# A nanobody interface on a Kordia glycoside hydrolase family 13 N-terminal domain protein

The starting design was a nanobody set against strands and loops of a glycoside hydrolase family 13 N-terminal domain-containing protein from Kordia. No binder here was made or tested; all structures and binding effects were predicted.

Target sequence: MKQLKIIVATLVLFSIASCVQETHEKSITFKVDMNAIDNAQNVGMKGNFTNPSWQKMIPLTDENNDGIYEVTIRRKTASNAIQFKFVNQNEHYELRDQPNRSLKLEYKPQTITYETIFDVKEATITTK

Starting nanobody: EVQLVESGGGLVQAGGSLRLSCVASGINSDLIYMAWYRQPPGNERDWVATIFRETTVYADSVKGRFTVSRDNAKNTLYLQMNSLEPEDTATYYCWDRFRRIWGQGTLVTVSS

Here is the predicted structure of the unmutated complex.
């Protein structure tokens, strides 16, 4: 009967370890072309991955002064997708009355570049 | 390797038209994400127009007067410039967004 307690304790520990979901490193570079926007300022993005979700703006910057705003986000996550939109002037969402952008994520480390034009739903996604 | 070469610039009277060409050479390109910029004398480089897949977008100052197009069989991007004004005087550059390369530029001078 002493072996039964050890077997049960071993099964409980194994079950607890099996419930832990692995996270994987994502490095996602977002690029949005703002050249067609008359008053591009305080450009950013909001999404279901921000904290709080859809409230905190992640700023994008135009270091090259070419009208292309960029940010690289590094996160460990087990999520299989993210939802987001770009914003101008802190609060003005792109793609008015259209679905959020979606980027599928794989269950492995990824380096991704997402490129688009503000208010254009098409995008180019490059993975390494 | 890949080069962009603009041509078609020159001297034109106000109200006239020009067609600029940008030929991609070296490696075949599908010209999916291309742009035109211009640099007026003594000024910063300004965005003119972009073509991204099937979408074209234009600066307000050129809407209705300028048209971007491409011919993938010739690896060529075009800028059709109509109703030219003296303020359109600049060196015009094409830009390949994905390859991050600039052309050498072609000078357009619009006289009154």
């Amino acid at each position: 009967m002493k072996q039964l307690k050890i077997i049960v304790a071993t099964l409980v520990l194994f079950s607890i370890a099996s419930c832990v979901q692995e996270t994987h490193e994502k490095s996602i570079t977002f690029k949005v072309d703002m050249n067609a926007i008359d008053n591009a300022q305080n450009v950013g993005m909001k999404g279901n991955f921000t904290n709080p979700s859809w409230q905190k703006m992640i700023p994008l910057t135009d270091e090259n002064n070419d009208g292309i705003y960029e940010v690289t986000i590094r996160r460990k996550t087990a999520s299989n997708a993210i939802q987001f939109k770009f914003v101008n002037q802190n609060e003005h969402y792109e793609l008015r009355d259209q679905p959020n952008r979606s980027l599928k994520l794989e269950y492995k480390p990824q380096t991704i570049t997402y490129e688009t034009i503000f208010d254009v739903k098409e995008a180019t996604i490059t993975t390494k | 390797e890949v080069q962009l070469v603009e041509s078609g610039g020159g001297l034109v009277q106000a109200g006239g038209s020009l067609r600029l060409s940008c030929v991609a050479s070296g490696i075949n390109s599908d010209l999916i994400y291309m742009a035109w910029y211009r640099q007026p004398p003594g000024n910063e480089r300004d965005w003119v127009a972009t073509i991204f897949r099937e979408t074209t977008v234009y600066a307000d100052s050129v809407k209705g007067r300028f048209t971007v197009s491409r011919d993938n069989a010739k690896n060529t991007l075009y800028l059709q410039m109509n109703s030219l004004e003296p303020e359109d005087t600049a060196t015009y550059y094409c830009w390949d967004r994905f390859r991050r390369i600039w052309g050498q530029g072609t000078l357009v001078t619009v006289s009154s």

Numbering runs sequentially along each chain, not by an antibody scheme.

In the binder's framework, Tyr37 hydrogen-bonded to target Asn35 and the Asp66 backbone, Trp47 rested on target Asn35 and Ala36, and Asp60 lay near the like-charged target Asp38. CDR1's Tyr33 hydrogen-bonded to target Asp33. CDR2 met the target's 117–124 stretch and Ala36, while CDR3 reached target Lys31, Ile68, Glu115 and Thr124. This design served as the first lead.

## CDR3 and the neighbouring contacts

The variant with R97K and F98V was predicted to bind worse than the current lead. Binder Arg97 had leaned on target Ile68 near Lys31, and Phe98 had covered target Glu115 and Thr124. Lysine kept the positive charge and valine offered less surface, but no reliable pose emerged to show which edit mattered.

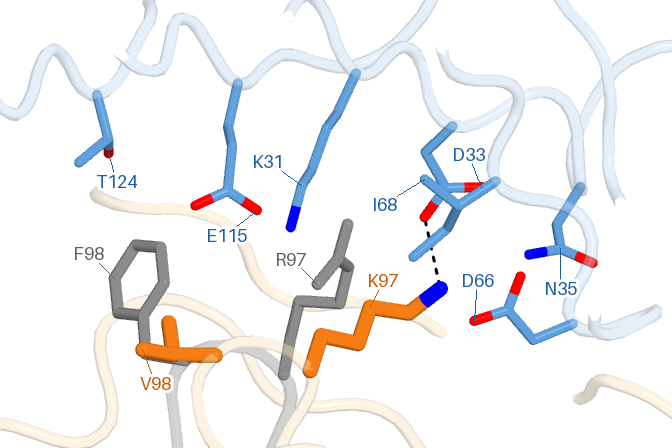
R97K and F98V near target Lys31, Ile68, Glu115 and Thr124, with old side chains gray, new ones orange and target residues blue. Throughout, dashed lines are the polar contacts of just the one model drawn; the discussion ignores those that don't recur across predictions.

For Y33H with F98T, predicted binding was on par with the current lead. Binder His33 traded tyrosine's hydrogen bond to target Asp33 for one to Glu115, which Thr98 only grazed. Binder Arg100 gained a salt bridge to target Glu70, and Arg97 no longer sat near target Lys31. These electrostatic gains may have offset the lost packing. The lead was kept.

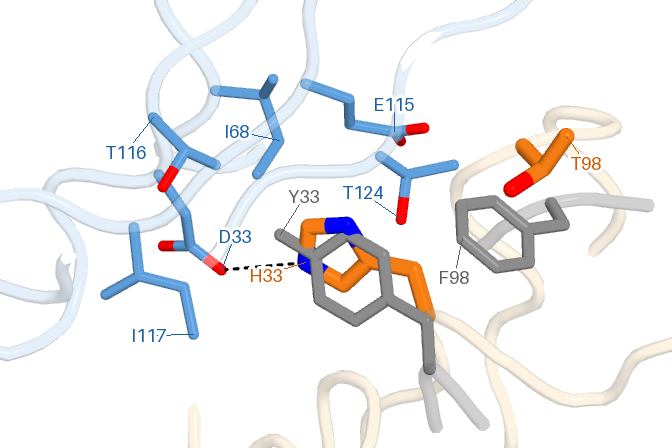
Y33H and F98T with target Asp33, Glu115 and Thr124.

Against the current lead, V57P lowered predicted affinity. Binder Val57 had rested on target Ala36, and the proline variant could not be placed with confidence. Proline lacks a backbone NH and restricts the chain's angles, so it may have distorted this end of CDR2.

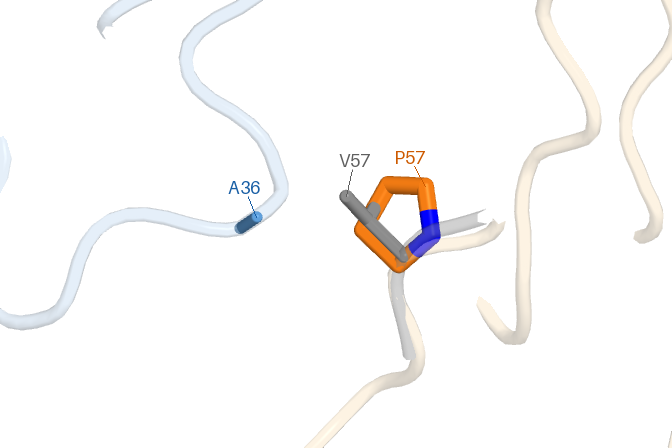
V57P beside target Ala36.

The variant with F98L and R100P probably bound about as well as the current lead, by prediction. Binder Leu98 brushed target Glu115, where phenylalanine had covered both Glu115 and Thr124. Pro100 removed a positive charge near target Lys31 but made no lasting contact. The ring at 98 thus seemed dispensable in this pairing. Neither edit was kept.

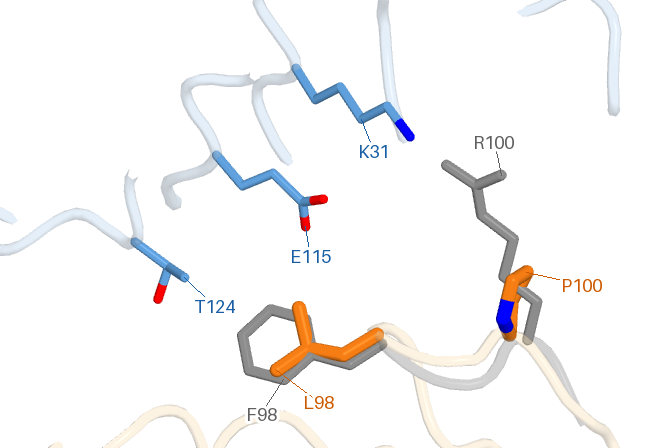
F98L and R100P with target Lys31, Glu115 and Thr124.

With R97M, computed binding matched the current lead's. Methionine kept the binder's contact with target Ile68 without placing a charge near Lys31. Binder Arg100 formed salt bridges to target Asp66 and Glu70, and Tyr33 settled against target Ile117. These additions brought no net gain, but position 97 apparently did not need its charge. The lead stayed.

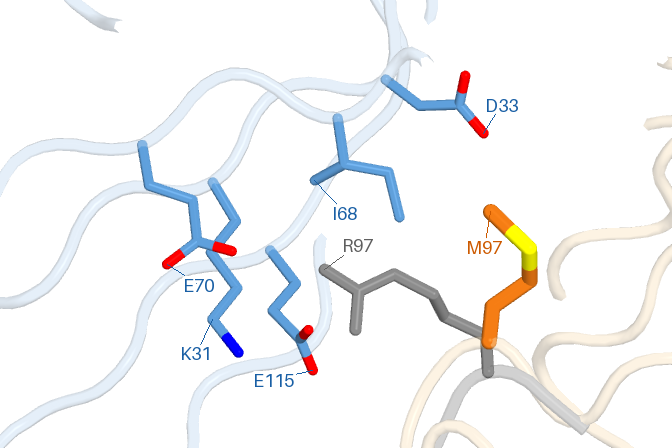
R97M with target Lys31, Ile68 and Glu70.

## CDR2 and the target's 117–124 stretch

Relative to the current lead, F52D reduced predicted affinity. Binder Phe52 had lain across target Ile117, Glu122 and Ala123, and the variant had no dependable pose. Aspartate probably suited the site poorly, replacing a broad nonpolar ring with a negative charge beside a target glutamate.

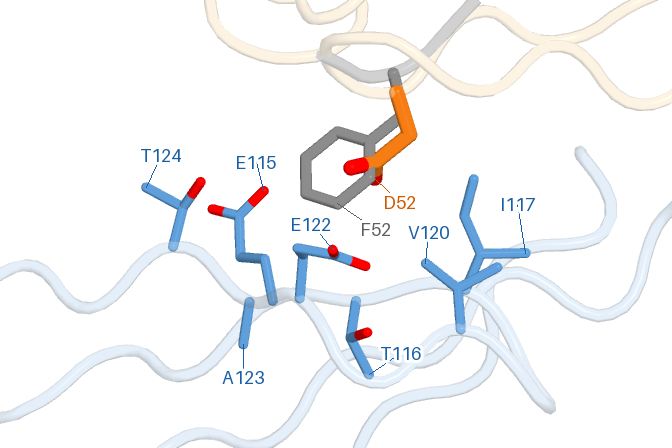
F52D overlaid on the earlier design's pose, with target Ile117, Glu122 and Ala123.

The variant with F52Y and R53G was expected to bind worse than the current lead. Tyrosine added a hydroxyl to the binder ring on target Ile117, while glycine removed the side chain that had hydrogen-bonded to target Thr124. The pose was uncertain, and either a misfitting hydroxyl or a looser loop could have been responsible.

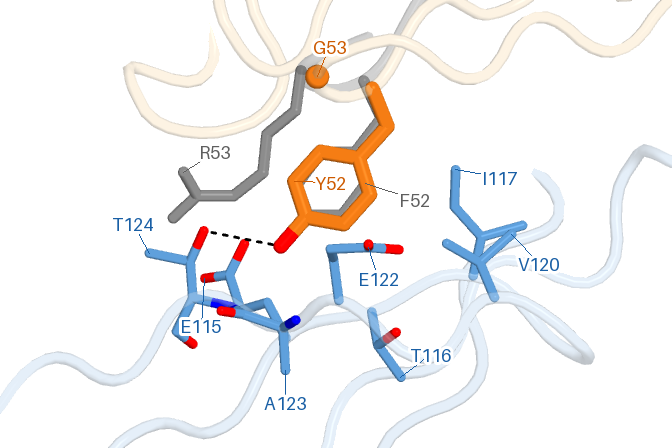
F52Y and R53G with target Ile117, Glu122, Ala123 and Thr124.

For T55P with W95M, modelled binding was weaker than the current lead's. Binder Thr55 had touched target Val120, whereas Trp95 had no persistent target contact. No trustworthy pose was found. Proline might have bent CDR2, or losing tryptophan might have unsettled the base of CDR3.

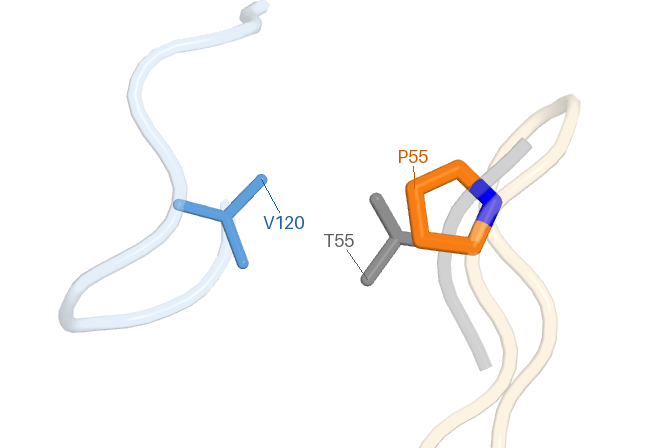
T55P beside target Val120.

Compared with the current lead, R53F with F98L greatly raised predicted affinity. Binder Phe53 lay against target Glu122 and Thr124 in place of arginine's hydrogen bond to Thr124. Leu98 kept contact with Thr124 but left Glu115. Binder Phe52 extended to target Val120, while Tyr33 lost its bond to target Asp33. Nonpolar side chains gathered around the threonine plausibly shielded it better than a flexible arginine had. F98L had been neutral alongside R100P, which hinted at a role for Phe53 without isolating it. Both edits entered the new lead.

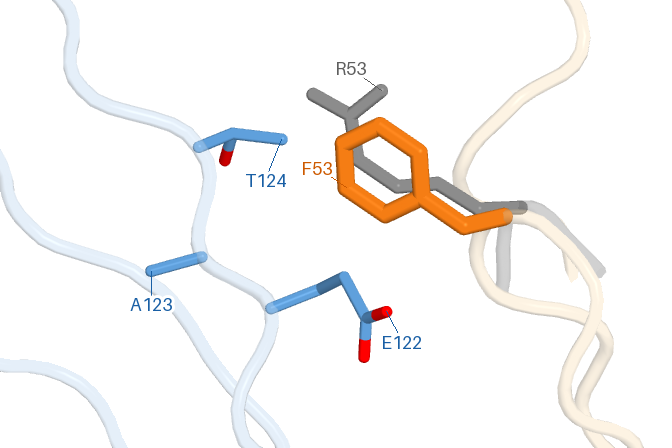
R53F with target Glu122, Ala123 and Thr124.

## CDR1 and the length of CDR2

The Y33R variant was predicted to bind less well than the current lead. Binder Tyr33 had rested on target Ile117, whereas arginine lay against Thr124. Binder Phe52 and Phe53 both lost contact with that threonine, and Arg97 shifted from target Ile68 to Asp33. The long, charged side chain seemed to displace useful nonpolar packing.

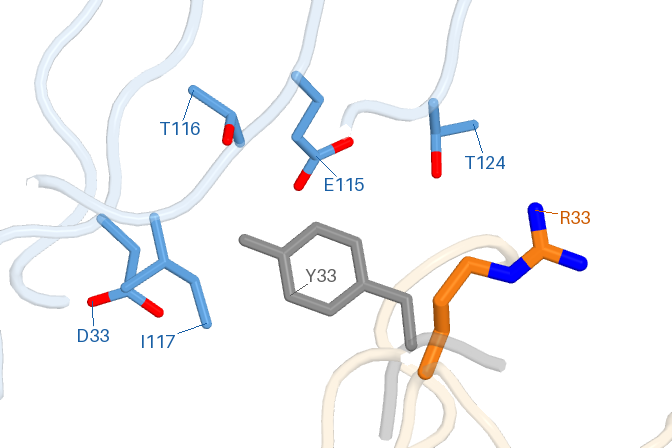
Y33R with target Asp33, Ile117 and Thr124.

With V57K, predicted binding was stronger than the current lead's. Binder Lys57 rested on target Ala36 just as valine had, so the contacts did not explain the gain. A positive charge might suit this acidic region of the target, but no salt bridge appeared. The edit was carried forward.

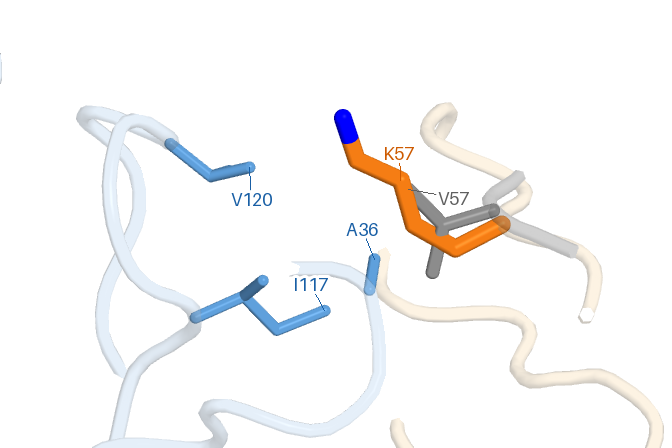
V57K with target Ala36, Ile117 and Val120.

Against the current lead, Y33K with F53R sharply lowered predicted affinity. In that lead, binder Tyr33 again hydrogen-bonded to target Asp33, and Phe53 covered target Glu122 and Thr124. The variant took a different pose in which neither new residue held a stable contact. Exchanging both rings for flexible cations probably removed surface that located the binder, though the edits' shares were unknown.

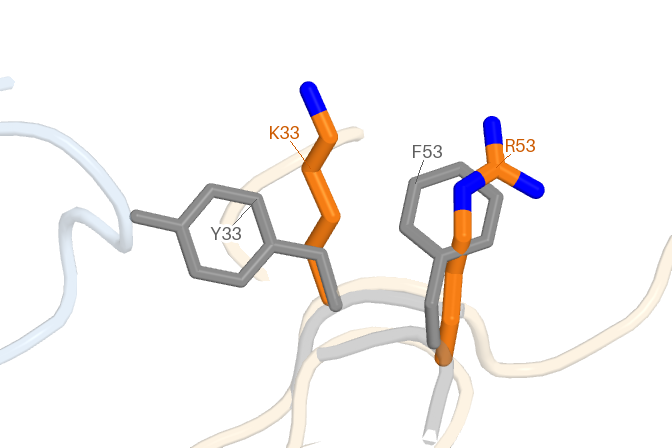
Y33K and F53R with the old binder overlaid on the new pose, and no target residue near enough to draw.

The variant with F52S and T55N was expected to bind far worse than the current lead. Binder Phe52 by then spanned target Thr116, Ile117, Val120, Glu122, Ala123 and Thr124, with Thr55 also on Val120. No convincing pose remained. Serine could hardly fill the ring's space, and asparagine lacked threonine's methyl group, so lost nonpolar packing was a likely cause.

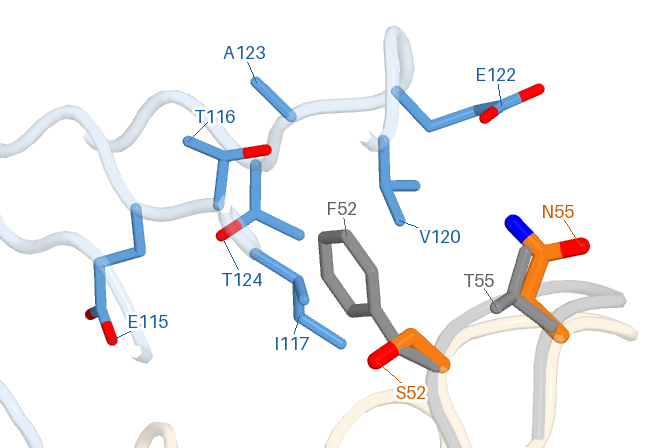
F52S and T55N overlaid on the earlier design's pose, with target Ile117, Val120, Glu122 and Thr124.

For K57F with R100N, computed binding was level with the current lead's. Binder Phe57 reached beyond target Ala36 to Ile117 and Val120, while Thr55 lost Val120. Asn100 removed the charge near target Lys31 and made no lasting contact. Binder Trp95 met target Asp66 and Ile68, and Glu44 hydrogen-bonded to target Asn65. The extra contacts gave no net benefit, although the tie suggested that position 57 did not strictly need a charge. The lead was unchanged.

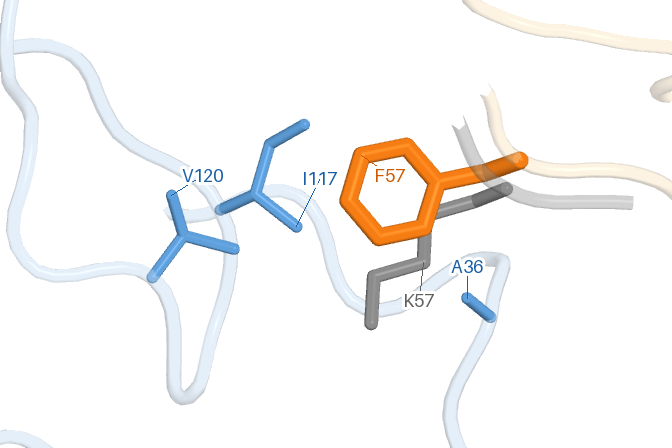
K57F with target Ala36, Ile117 and Val120.

Relative to the current lead, F52Y with F53N cut predicted affinity steeply. The binder's adjacent phenylalanines had together covered the target surface from Ile117 to Thr124, and the variant could not be placed reliably. Both edits added polarity where nonpolar contact seemed favored, but neither could be blamed alone.

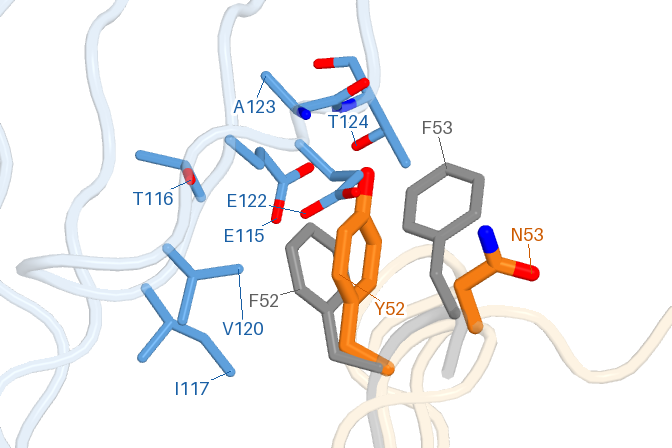
F52Y and F53N overlaid on the earlier design's pose, with target Ile117, Glu122 and Thr124.

## Around target Ile68 and Ile117

The variant with R97L and R100Q was predicted to bind better than the current lead. Binder Leu97 kept arginine's contact with target Ile68, and neutral Gln100 lightly touched target Lys31, where arginine had brought a like charge. Binder Trp95 also settled onto target Asp66 and Ile68. Reduced repulsion and a better nonpolar match may have combined, since earlier variants that neutralized only one of these arginines had merely tied. Both edits joined the lead.

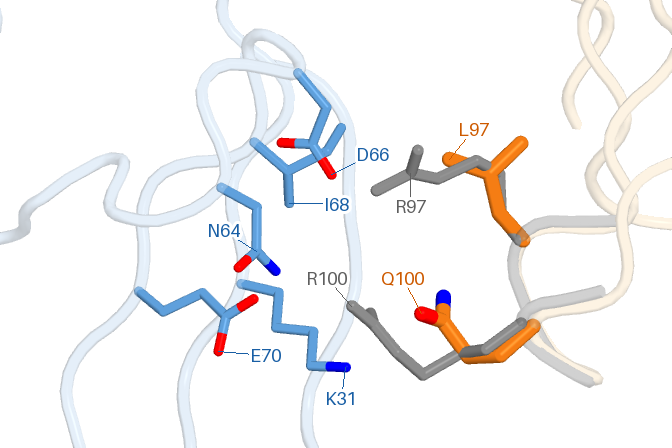
R97L and R100Q with target Lys31, Asp66 and Ile68.

For I32Y with F52Y, modelled binding was much weaker than the current lead's. Binder Ile32 had only skimmed target Thr124, which Phe52 also contacted, and the variant gave no credible pose. Extra bulk at 32 or a poorly accommodated hydroxyl at 52 could have disrupted that packing. Every variant containing Tyr52 had fared worse, though each carried another edit.

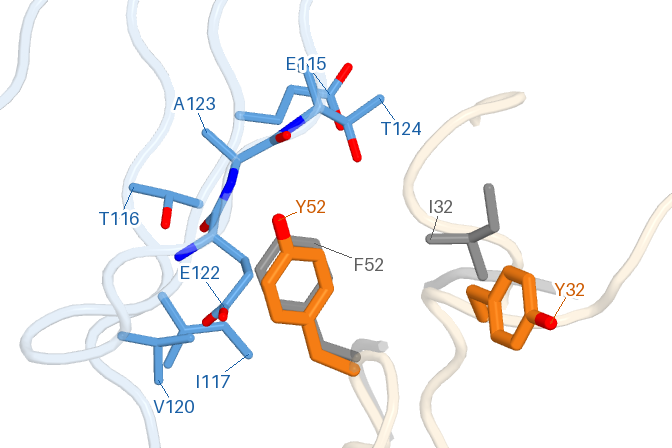
I32Y and F52Y with target Ile117, Glu122 and Thr124.

Against the current lead, T50H greatly lowered predicted affinity. Binder Thr50 had made only glancing contact with target Asp33 and Ile117, yet the histidine variant had no reliable pose. The larger ring probably did not fit there, suggesting that a light contact need not mean spare room.

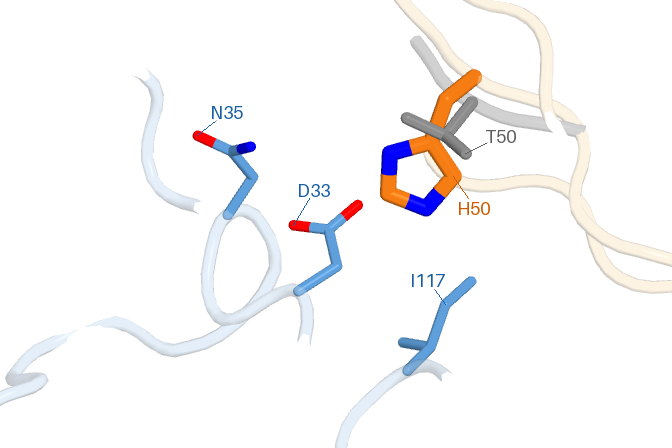
T50H with target Asp33, Asn35 and Ile117.

## The whole interface

The best design carried R53F, V57K, R97L, F98L and R100Q. It was predicted to bind far better than the start, with a confidently modelled interface.

Final nanobody: EVQLVESGGGLVQAGGSLRLSCVASGINSDLIYMAWYRQPPGNERDWVATIFFETTKYADSVKGRFTVSRDNAKNTLYLQMNSLEPEDTATYYCWDLLRQIWGQGTLVTVSS

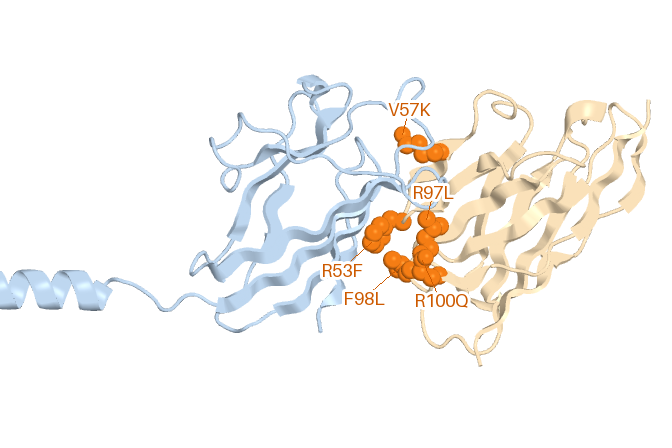
The final complex, with the target pale blue, the binder pale orange and side chains that differ from the start as orange spheres.

The predictions favored a nonpolar cluster on the target's 116–124 stretch, with binder Phe52 at its centre, Phe53 on target Glu122 and Thr124, and Leu98 on Thr124. Target Ile68 was well served by binder Leu97 and Trp95, together with a neutral Gln100 beside target Lys31. At binder position 57, over target Ala36, lysine was preferred to valine, and phenylalanine was comparable in one pairing.

Binder Tyr33 supplied a hydrogen bond to target Asp33, and histidine was tolerated there alongside F98T. Framework Tyr37 and Trp47 held their contacts around target Asn35 but were never varied, and neither was binder Asp60 near target Asp38.

The predictions argued against aspartate at binder position 52, arginine at 33, proline at 57 and histidine at 50. Less directly, from paired edits, they disfavored serine or tyrosine at 52, lysine at 33, glycine or polar residues at 53, added bulk at 32 and replacement of Thr55. Overall, they favored close nonpolar packing around target Ile117, Thr124 and Ile68, with little positive charge facing Lys31.